# Designing a minibinder for a Pseudomonas aeruginosa transglutaminase family protein

Target sequence: MDPRQACLDCLAQEPPALFEAALWIAAEHLPAYSPAHTLRELDELVRQIGASLDDRASASERAQGLLRRMSEQGFCEDDDFPLQPRSALLPLVLQRRQGQPLSLALVAMRVARPVHTSPFIHYS

Starting binder: SWLFALEAYFGEDPEEVEKFVIYHYVAELKRLRERKEEDDDDDDDDDDEELDEIIEILEEQLKDVDFSPFLA

Predicted structure:
Amino acid sequence: MDPRQACLDCLAQEPPALFEAALWIAAEHLPAYSPAHTLRELDELVRQIGASLDDRASASERAQGLLRRMSEQGFCEDDDFPLQPRSALLPLVLQRRQGQPLSLALVAMRVARPVHTSPFIHYS
Amino acid sequence: SWLFALEAYFGEDPEEVEKFVIYHYVAELKRLRERKEEDDDDDDDDDDEELDEIIEILEEQLKDVDFSPFLA
């Protein structure tokens, strides 16, 4: 699939799939990288981390738990200044487990979202 | 600090928080490309149109939302 067309398709959805559009934009600049690999990585993270989150905990406790779980998986902020592409392009951030705070937040929020929309977190 | 974004995500409207973070994320990508253009070597504007479109969509959906408390 053409990454440009895939990005435009994400933007045409209702509501727009903005996170996935950002993945397709980055994939156009990373010809050796497969977006399907990134999506499988996200699915695995959702399964591992989402199962450990507690809907009954406070927002602060859920956020701290998610951040800790992500850190246990190796995610950490890099302090590169000025900003480097590898710290902003989401496929590279996922592969490196390092990025700027905004990129890390996007990944973490995407990891947490499917668990809270499903009445049951188990998938076969 | 990405902890503050996560606290807002769980404590407020997740969709709005995600849009806010994505808006700033795209703005950073645009800045990275602008630094590349100042090199005066190659001028590839095709990808710029996609970034501008994403920013326009986010601005429309956020409708003058006050970002000052979140940015401070």

All structures and binding outcomes here are computed predictions, not measurements.

## 1. E28Q and E50F

Binder E28 grazes target L83, Q100 and L102, while binder E50 forms a salt bridge with target R4 but lies near the like-charged target E28. Together, the mutations are expected to enhance affinity, and this variant becomes the baseline. Q28 hydrogen-bonds to target Q100, and F50 packs against target R4, C7 and L8. Added packing and reduced repulsion may outweigh the lost salt bridge.

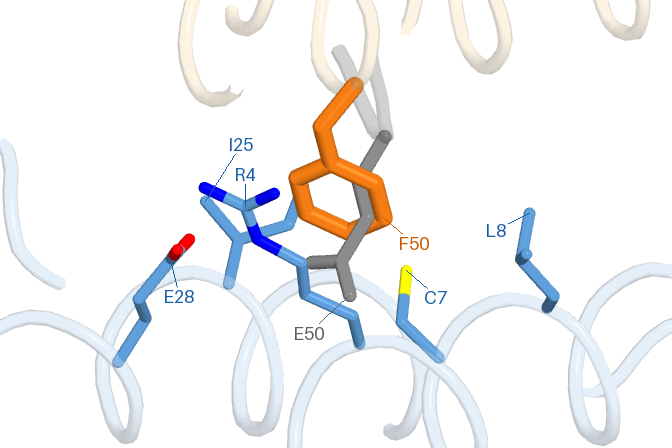
E50F beside target R4, C7, L8 and E28, with the old side chain gray, the new one orange and target residues blue. The close-ups each come from a single predicted structure, whose polar contacts are dashed; only those that persist from model to model count as bonds in the text.

## 2. I22L, L29Y and D47E

Binder I22 rests on target L18 and L106, L29 skims target I25 and A88, and D47 pairs with target R4. The variant is predicted to bind more tightly, so all three mutations carry forward. L22 keeps the same partners, Y29 packs on target I25 and L89, and both Y29 and E47 hydrogen-bond to target H29. The tyrosine's longer reach plausibly helps, though its contribution is not isolated.

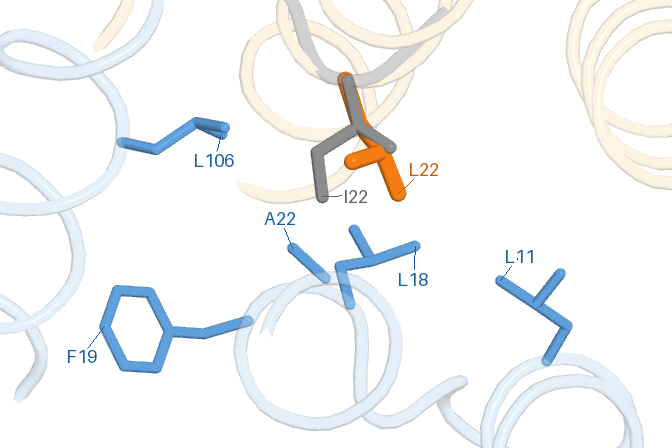
I22L near target L18, F19 and L106.

## 3. L3A, Y9E and Y25L

Binder L3 contacts target A63, Q64 and L67, and Y9 covers target M109. Binder Y25 hydrogen-bonds to the target's A88 backbone amid L90, L102, S103 and L106. The result is a predicted loss, leaving the baseline unchanged. A3 retains only L67, and L25 loses the hydrogen bond along with L90 and L106. A new salt bridge from E9 to target R113 apparently cannot compensate.

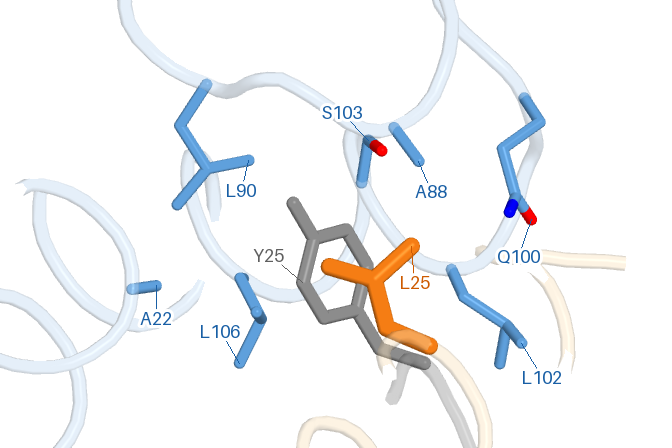
Y25L among target A88, L90, S103 and L106.

## 4. L6K and E18R

Binder L6 nestles among target A63, L66, L67 and A108, and binder E18 touches target L18. These mutations are expected to reduce affinity sharply and are discarded. No reliable bound arrangement emerges, so explanations are tentative: lysine would bury a charge in a nonpolar patch, and arginine could repel nearby target R113.

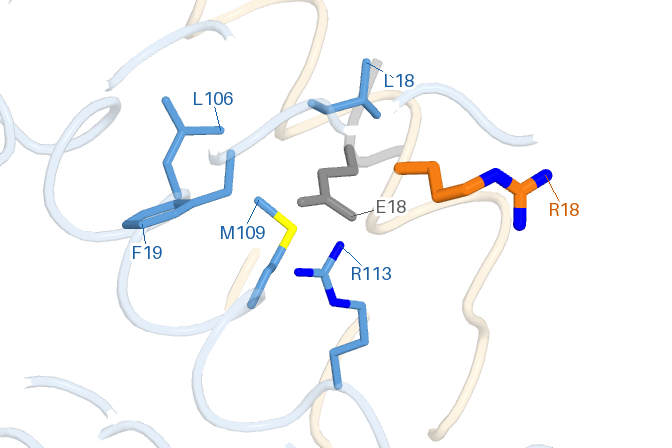
E18R near target L18, M109 and R113, with the variant superimposed on the earlier design's pose.

## 5. W2L, Y25E and Y29H

Binder W2 spans target L67, M70, E77, P101, L104, A105 and A108. Y25 and Y29 anchor the binder's second helix around target A88 and L89. Predicted to bind more weakly, the variant is dropped. L2 reaches only L67, L104 and A105, E25 trades the A88 hydrogen bond for one to target S103, and binder H29 lacks the tyrosine's bond to target H29. Smaller side chains probably leave these surfaces underfilled.

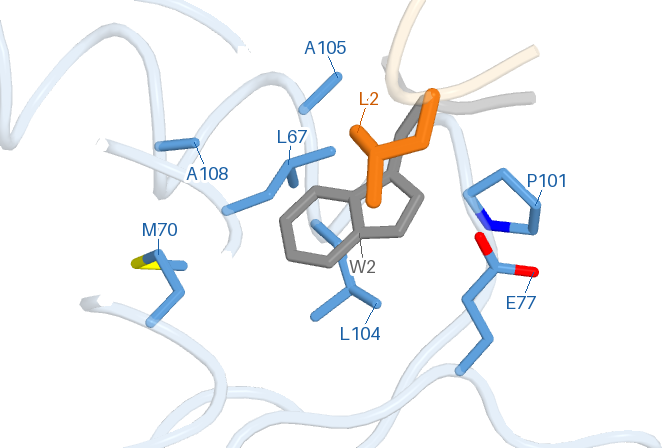
W2L against target L67, M70, P101 and L104.

## 6. Y9A, R33S and D44Q

Binder Y9 lies on target M109, R33 brushes target H29 and P85, and loop residue D44 has no lasting partner. A predicted loss follows, and the baseline stands. A9 still touches M109, while S33 and Q44 make no persistent contact. Losing the ring may matter, but the contacts offer no clear explanation.

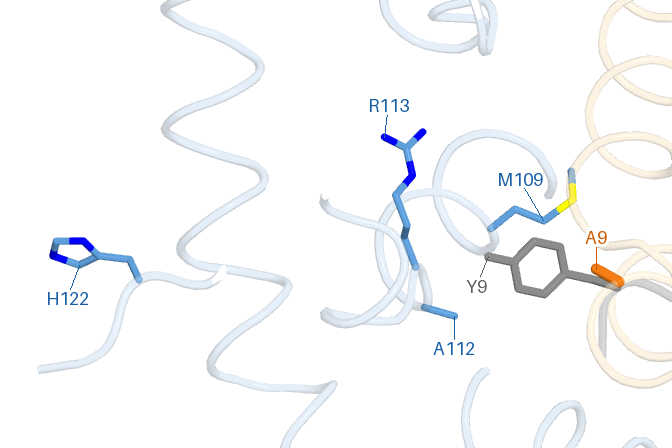
Y9A near target M109, A112 and R113.

## 7. Y9F and L32P

Binder Y9 sits against target M109, and L32, in the second helix, against target L83. The pair is expected to reduce affinity and is not kept. F9 holds M109 and adds target R113, whereas P32 loses steady contact. Proline, which cannot donate a helical backbone hydrogen bond, is the likelier cause.

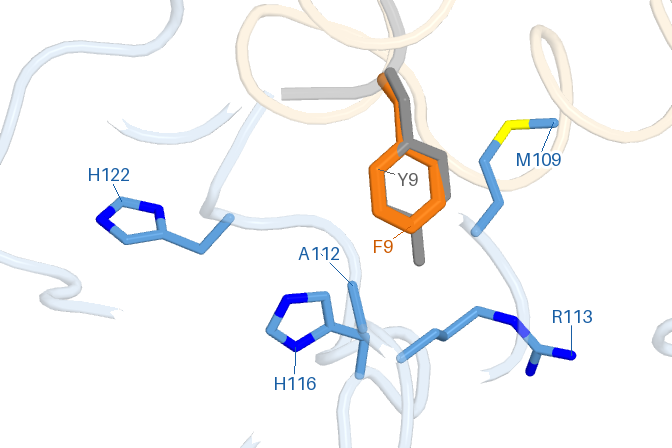
Y9F beside target M109 and R113.

## 8. E15S, K19I and L32I

Binder E15 lightly touches target P15, P16 and L18, K19 contacts target P16 and L18, and L32 meets target L83. Predicted affinity is about the same, so the baseline stays. I32 extends to target Q84 and P85, but S15 disengages and I19 loses P16. These small changes may cancel.

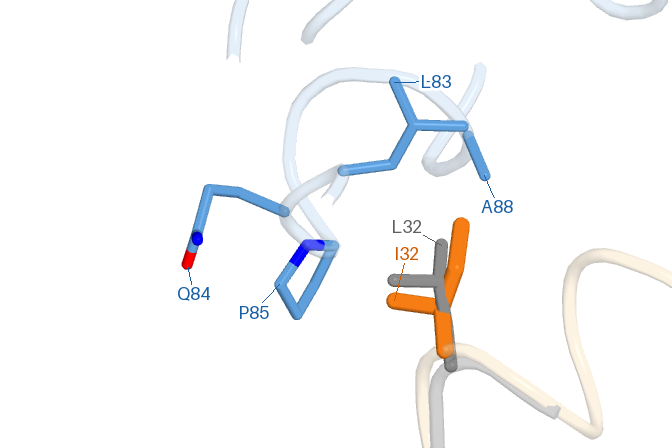
L32I alongside target L83, Q84 and P85.

## 9. W2F and Y9F

Binder W2 occupies the broad patch around target L67 and L104, and Y9 leans on target M109. No appreciable change in affinity is predicted, and neither mutation is adopted. F2 gives up target M70, E77 and A108 but keeps P101, which leucine lost, while F9 again adds target R113. Aromatic replacements seem tolerable together, strengthening the suspicion against proline in variant 7.

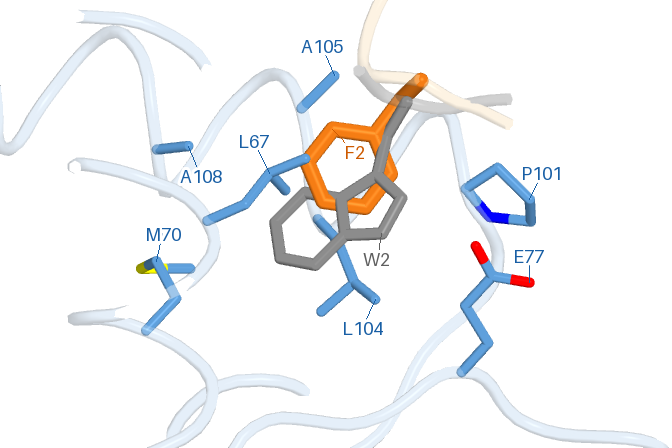
W2F among target L67, M70, P101 and L104.

## 10. E15I, E47R and E53V

Binder E15 is peripheral, E53 touches target L8, and E47 hydrogen-bonds to target H29 close to the like-charged target E28. The variant is predicted to bind about as tightly as the baseline, which remains. R47 forms a salt bridge with target E28 and keeps the hydrogen bond, while I15 and V53 make only glancing contact. Exposed salt bridges often contribute little because water competes for the charges.

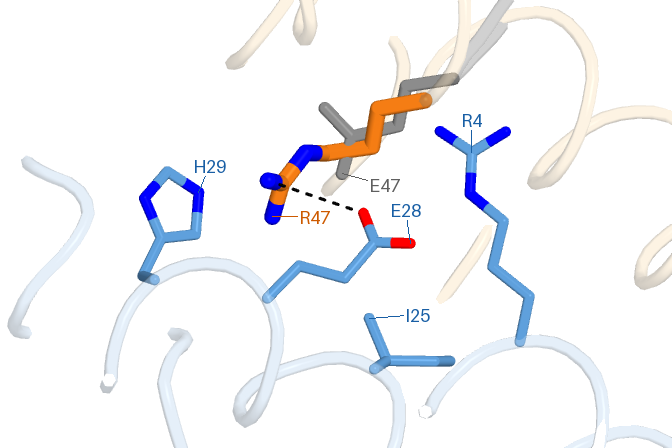
E47R near target R4, E28 and H29.

## 11. F4K, A5L and L32I

Binder F4 has no stable target contact, A5 just reaches target A105, and L32 rests on target L83. This combination gives a predicted gain and becomes the baseline. L5 packs against A105, I32 again adds target Q84 and P85, and K4 stays unengaged. Since L32I also appeared in a neutral variant, fuller packing at position 5 is an attractive explanation, but no mutation is tested alone.

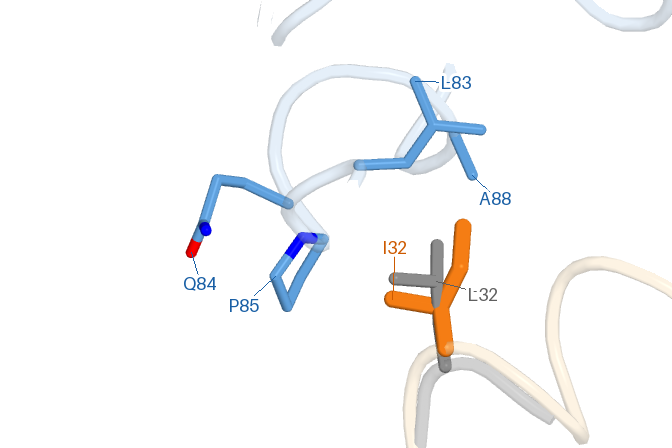
L32I next to target L83, Q84 and P85.

## 12. E38G, I54V and Q61K

Binder E38 is an unengaged loop residue, I54 contacts target C7, L11 and I25, and Q61 hydrogen-bonds to the target's L11 backbone. Expected affinity hardly moves, and the baseline is retained. V54 touches only L11, but binder L51 picks up I25, and K61 keeps the backbone bond while reaching target P16. Neighbors may make up for the smaller valine.

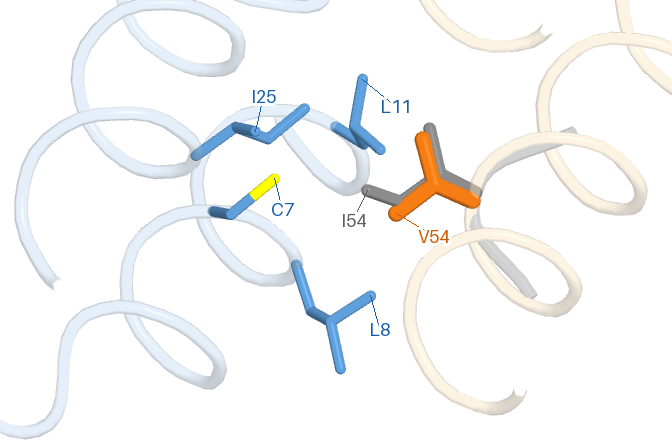
I54V facing target C7, L11 and I25.

## 13. K36E and D39E

Binder K36 lies against target P85, while D39 sits in the loop without a regular partner. The mutations leave predicted affinity essentially unchanged and are not carried forward. E36 still touches P85 and E39 remains free, suggesting that this contact depends little on charge.

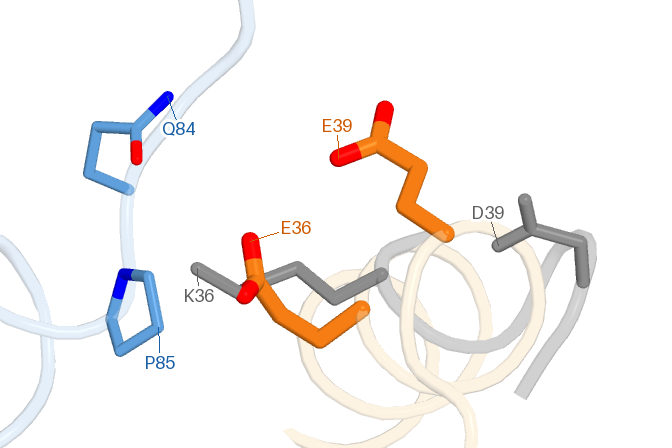
K36E and D39E, shown with target Q84 and P85.

## 14. H24N, Y29Q and I32M

Binder H24 contacts target L102, and I32 covers target L83 through P85. Binder Y29 packs on target I25, A88 and L89 and hydrogen-bonds to target H29. The variant is predicted to bind more weakly and is set aside. N24 keeps L102 and M32 loses Q84, while Q29 only skims A88 and L89, without the hydrogen bond. As in variant 5, removing this tyrosine probably contributes.

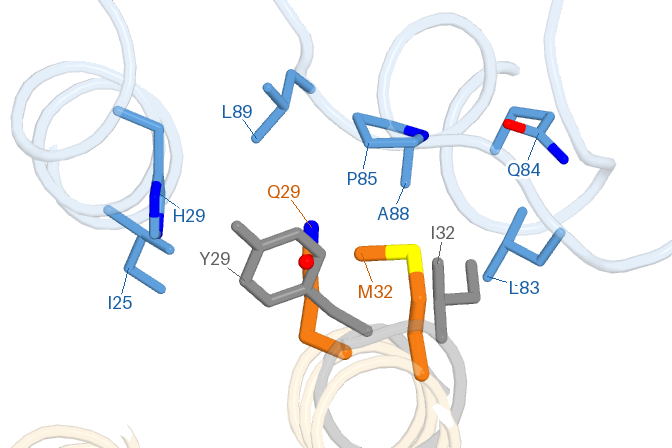
I32M and Y29Q near target I25, H29, L83, P85 and L89.

## 15. E18F, H24W and I32Y

Binder E18 now packs on target L18 and M109 and forms a salt bridge with target R113. Binder H24 meets target L102, and I32 meets target L83 through P85. These mutations are expected to reduce affinity, so the baseline holds. F18 spreads onto target L106 and R110 but forfeits the salt bridge, W24 adds no partners, and Y32 loses Q84. The bulky rings may also displace neighbors: binder Y25 loses target L90 and S103, and Q28 its hydrogen bond.

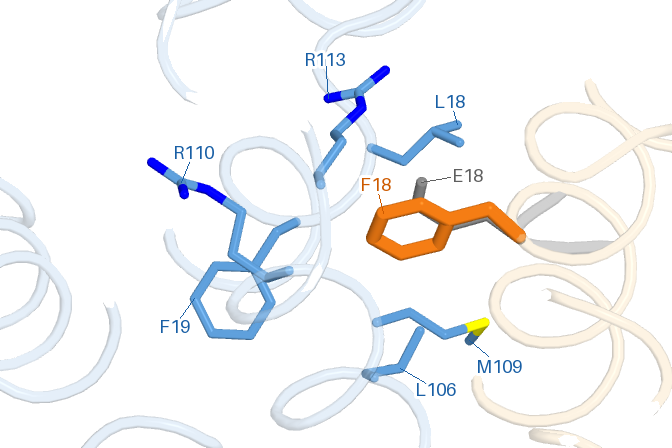
E18F among target L18, L106, M109 and R113.

## 16. F10M, L22Q and E53P

Binder F10 fits among target A59, R62, A63, L66 and A112, L22 contacts target L18 and L106, and E53 touches target L8. The outcome is a predicted loss, and the mutations are rejected. M10 loses A112, Q22 loses L106 despite bonding to the target's L18 backbone, and P53 disengages. Thinner nonpolar packing and a proline in the third helix could both contribute.

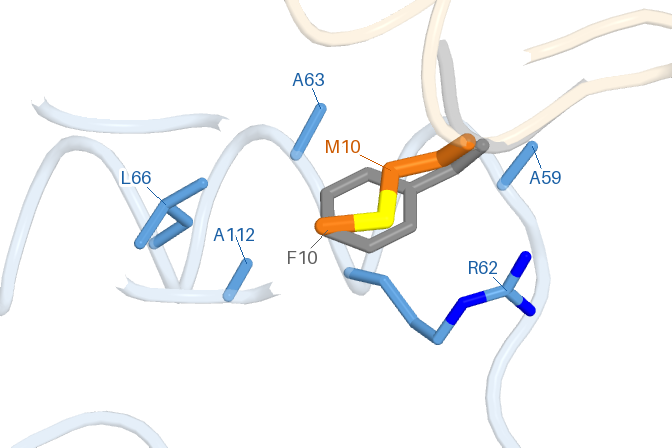
F10M beside target A59, R62, L66 and A112.

## What the target favors

The best design is variant 11, which carries F4K, A5L, I22L, E28Q, L29Y, L32I, D47E and E50F and is predicted to bind far more tightly than the starting binder.

Final binder: SWLKLLEAYFGEDPEEVEKFVLYHYVAQYKRIRERKEEDDDDDDDDEDEFLDEIIEILEEQLKDVDFSPFLA

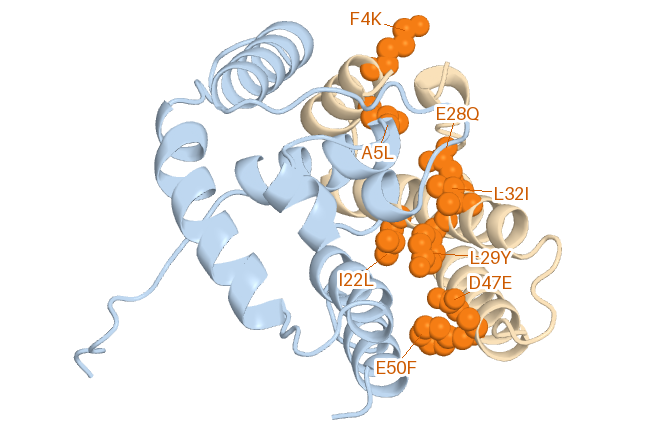
The final complex, with the target pale blue, the binder pale orange and side chains that differ from the start as orange spheres.

Because mutations come in groups, each position's preference is an inference. On the binder's first helix, the predictions favor aromatics at 2, 9 and 10 and leucines at 3, 5 and 6, covering the largely nonpolar target surface around A63, L67, A105 and M109.

On the second helix, they favor glutamate at 18 near target R113, an aliphatic residue at 22 against target L18 and L106, and tyrosines at 25 and 29 that combine packing with hydrogen bonds. Glutamine suits binder position 28, and isoleucine or leucine suits 32. On the third helix, F50 and an aliphatic residue at 54 cover the target's C7, L8 and L11 patch.

Binder positions 15, 36, 38, 39 and 47 appear tolerant. The predictions disfavor helical prolines, replacing either anchoring tyrosine, adding bulky rings together at 18, 24 and 32, and especially the combination of positive charges at 6 and 18.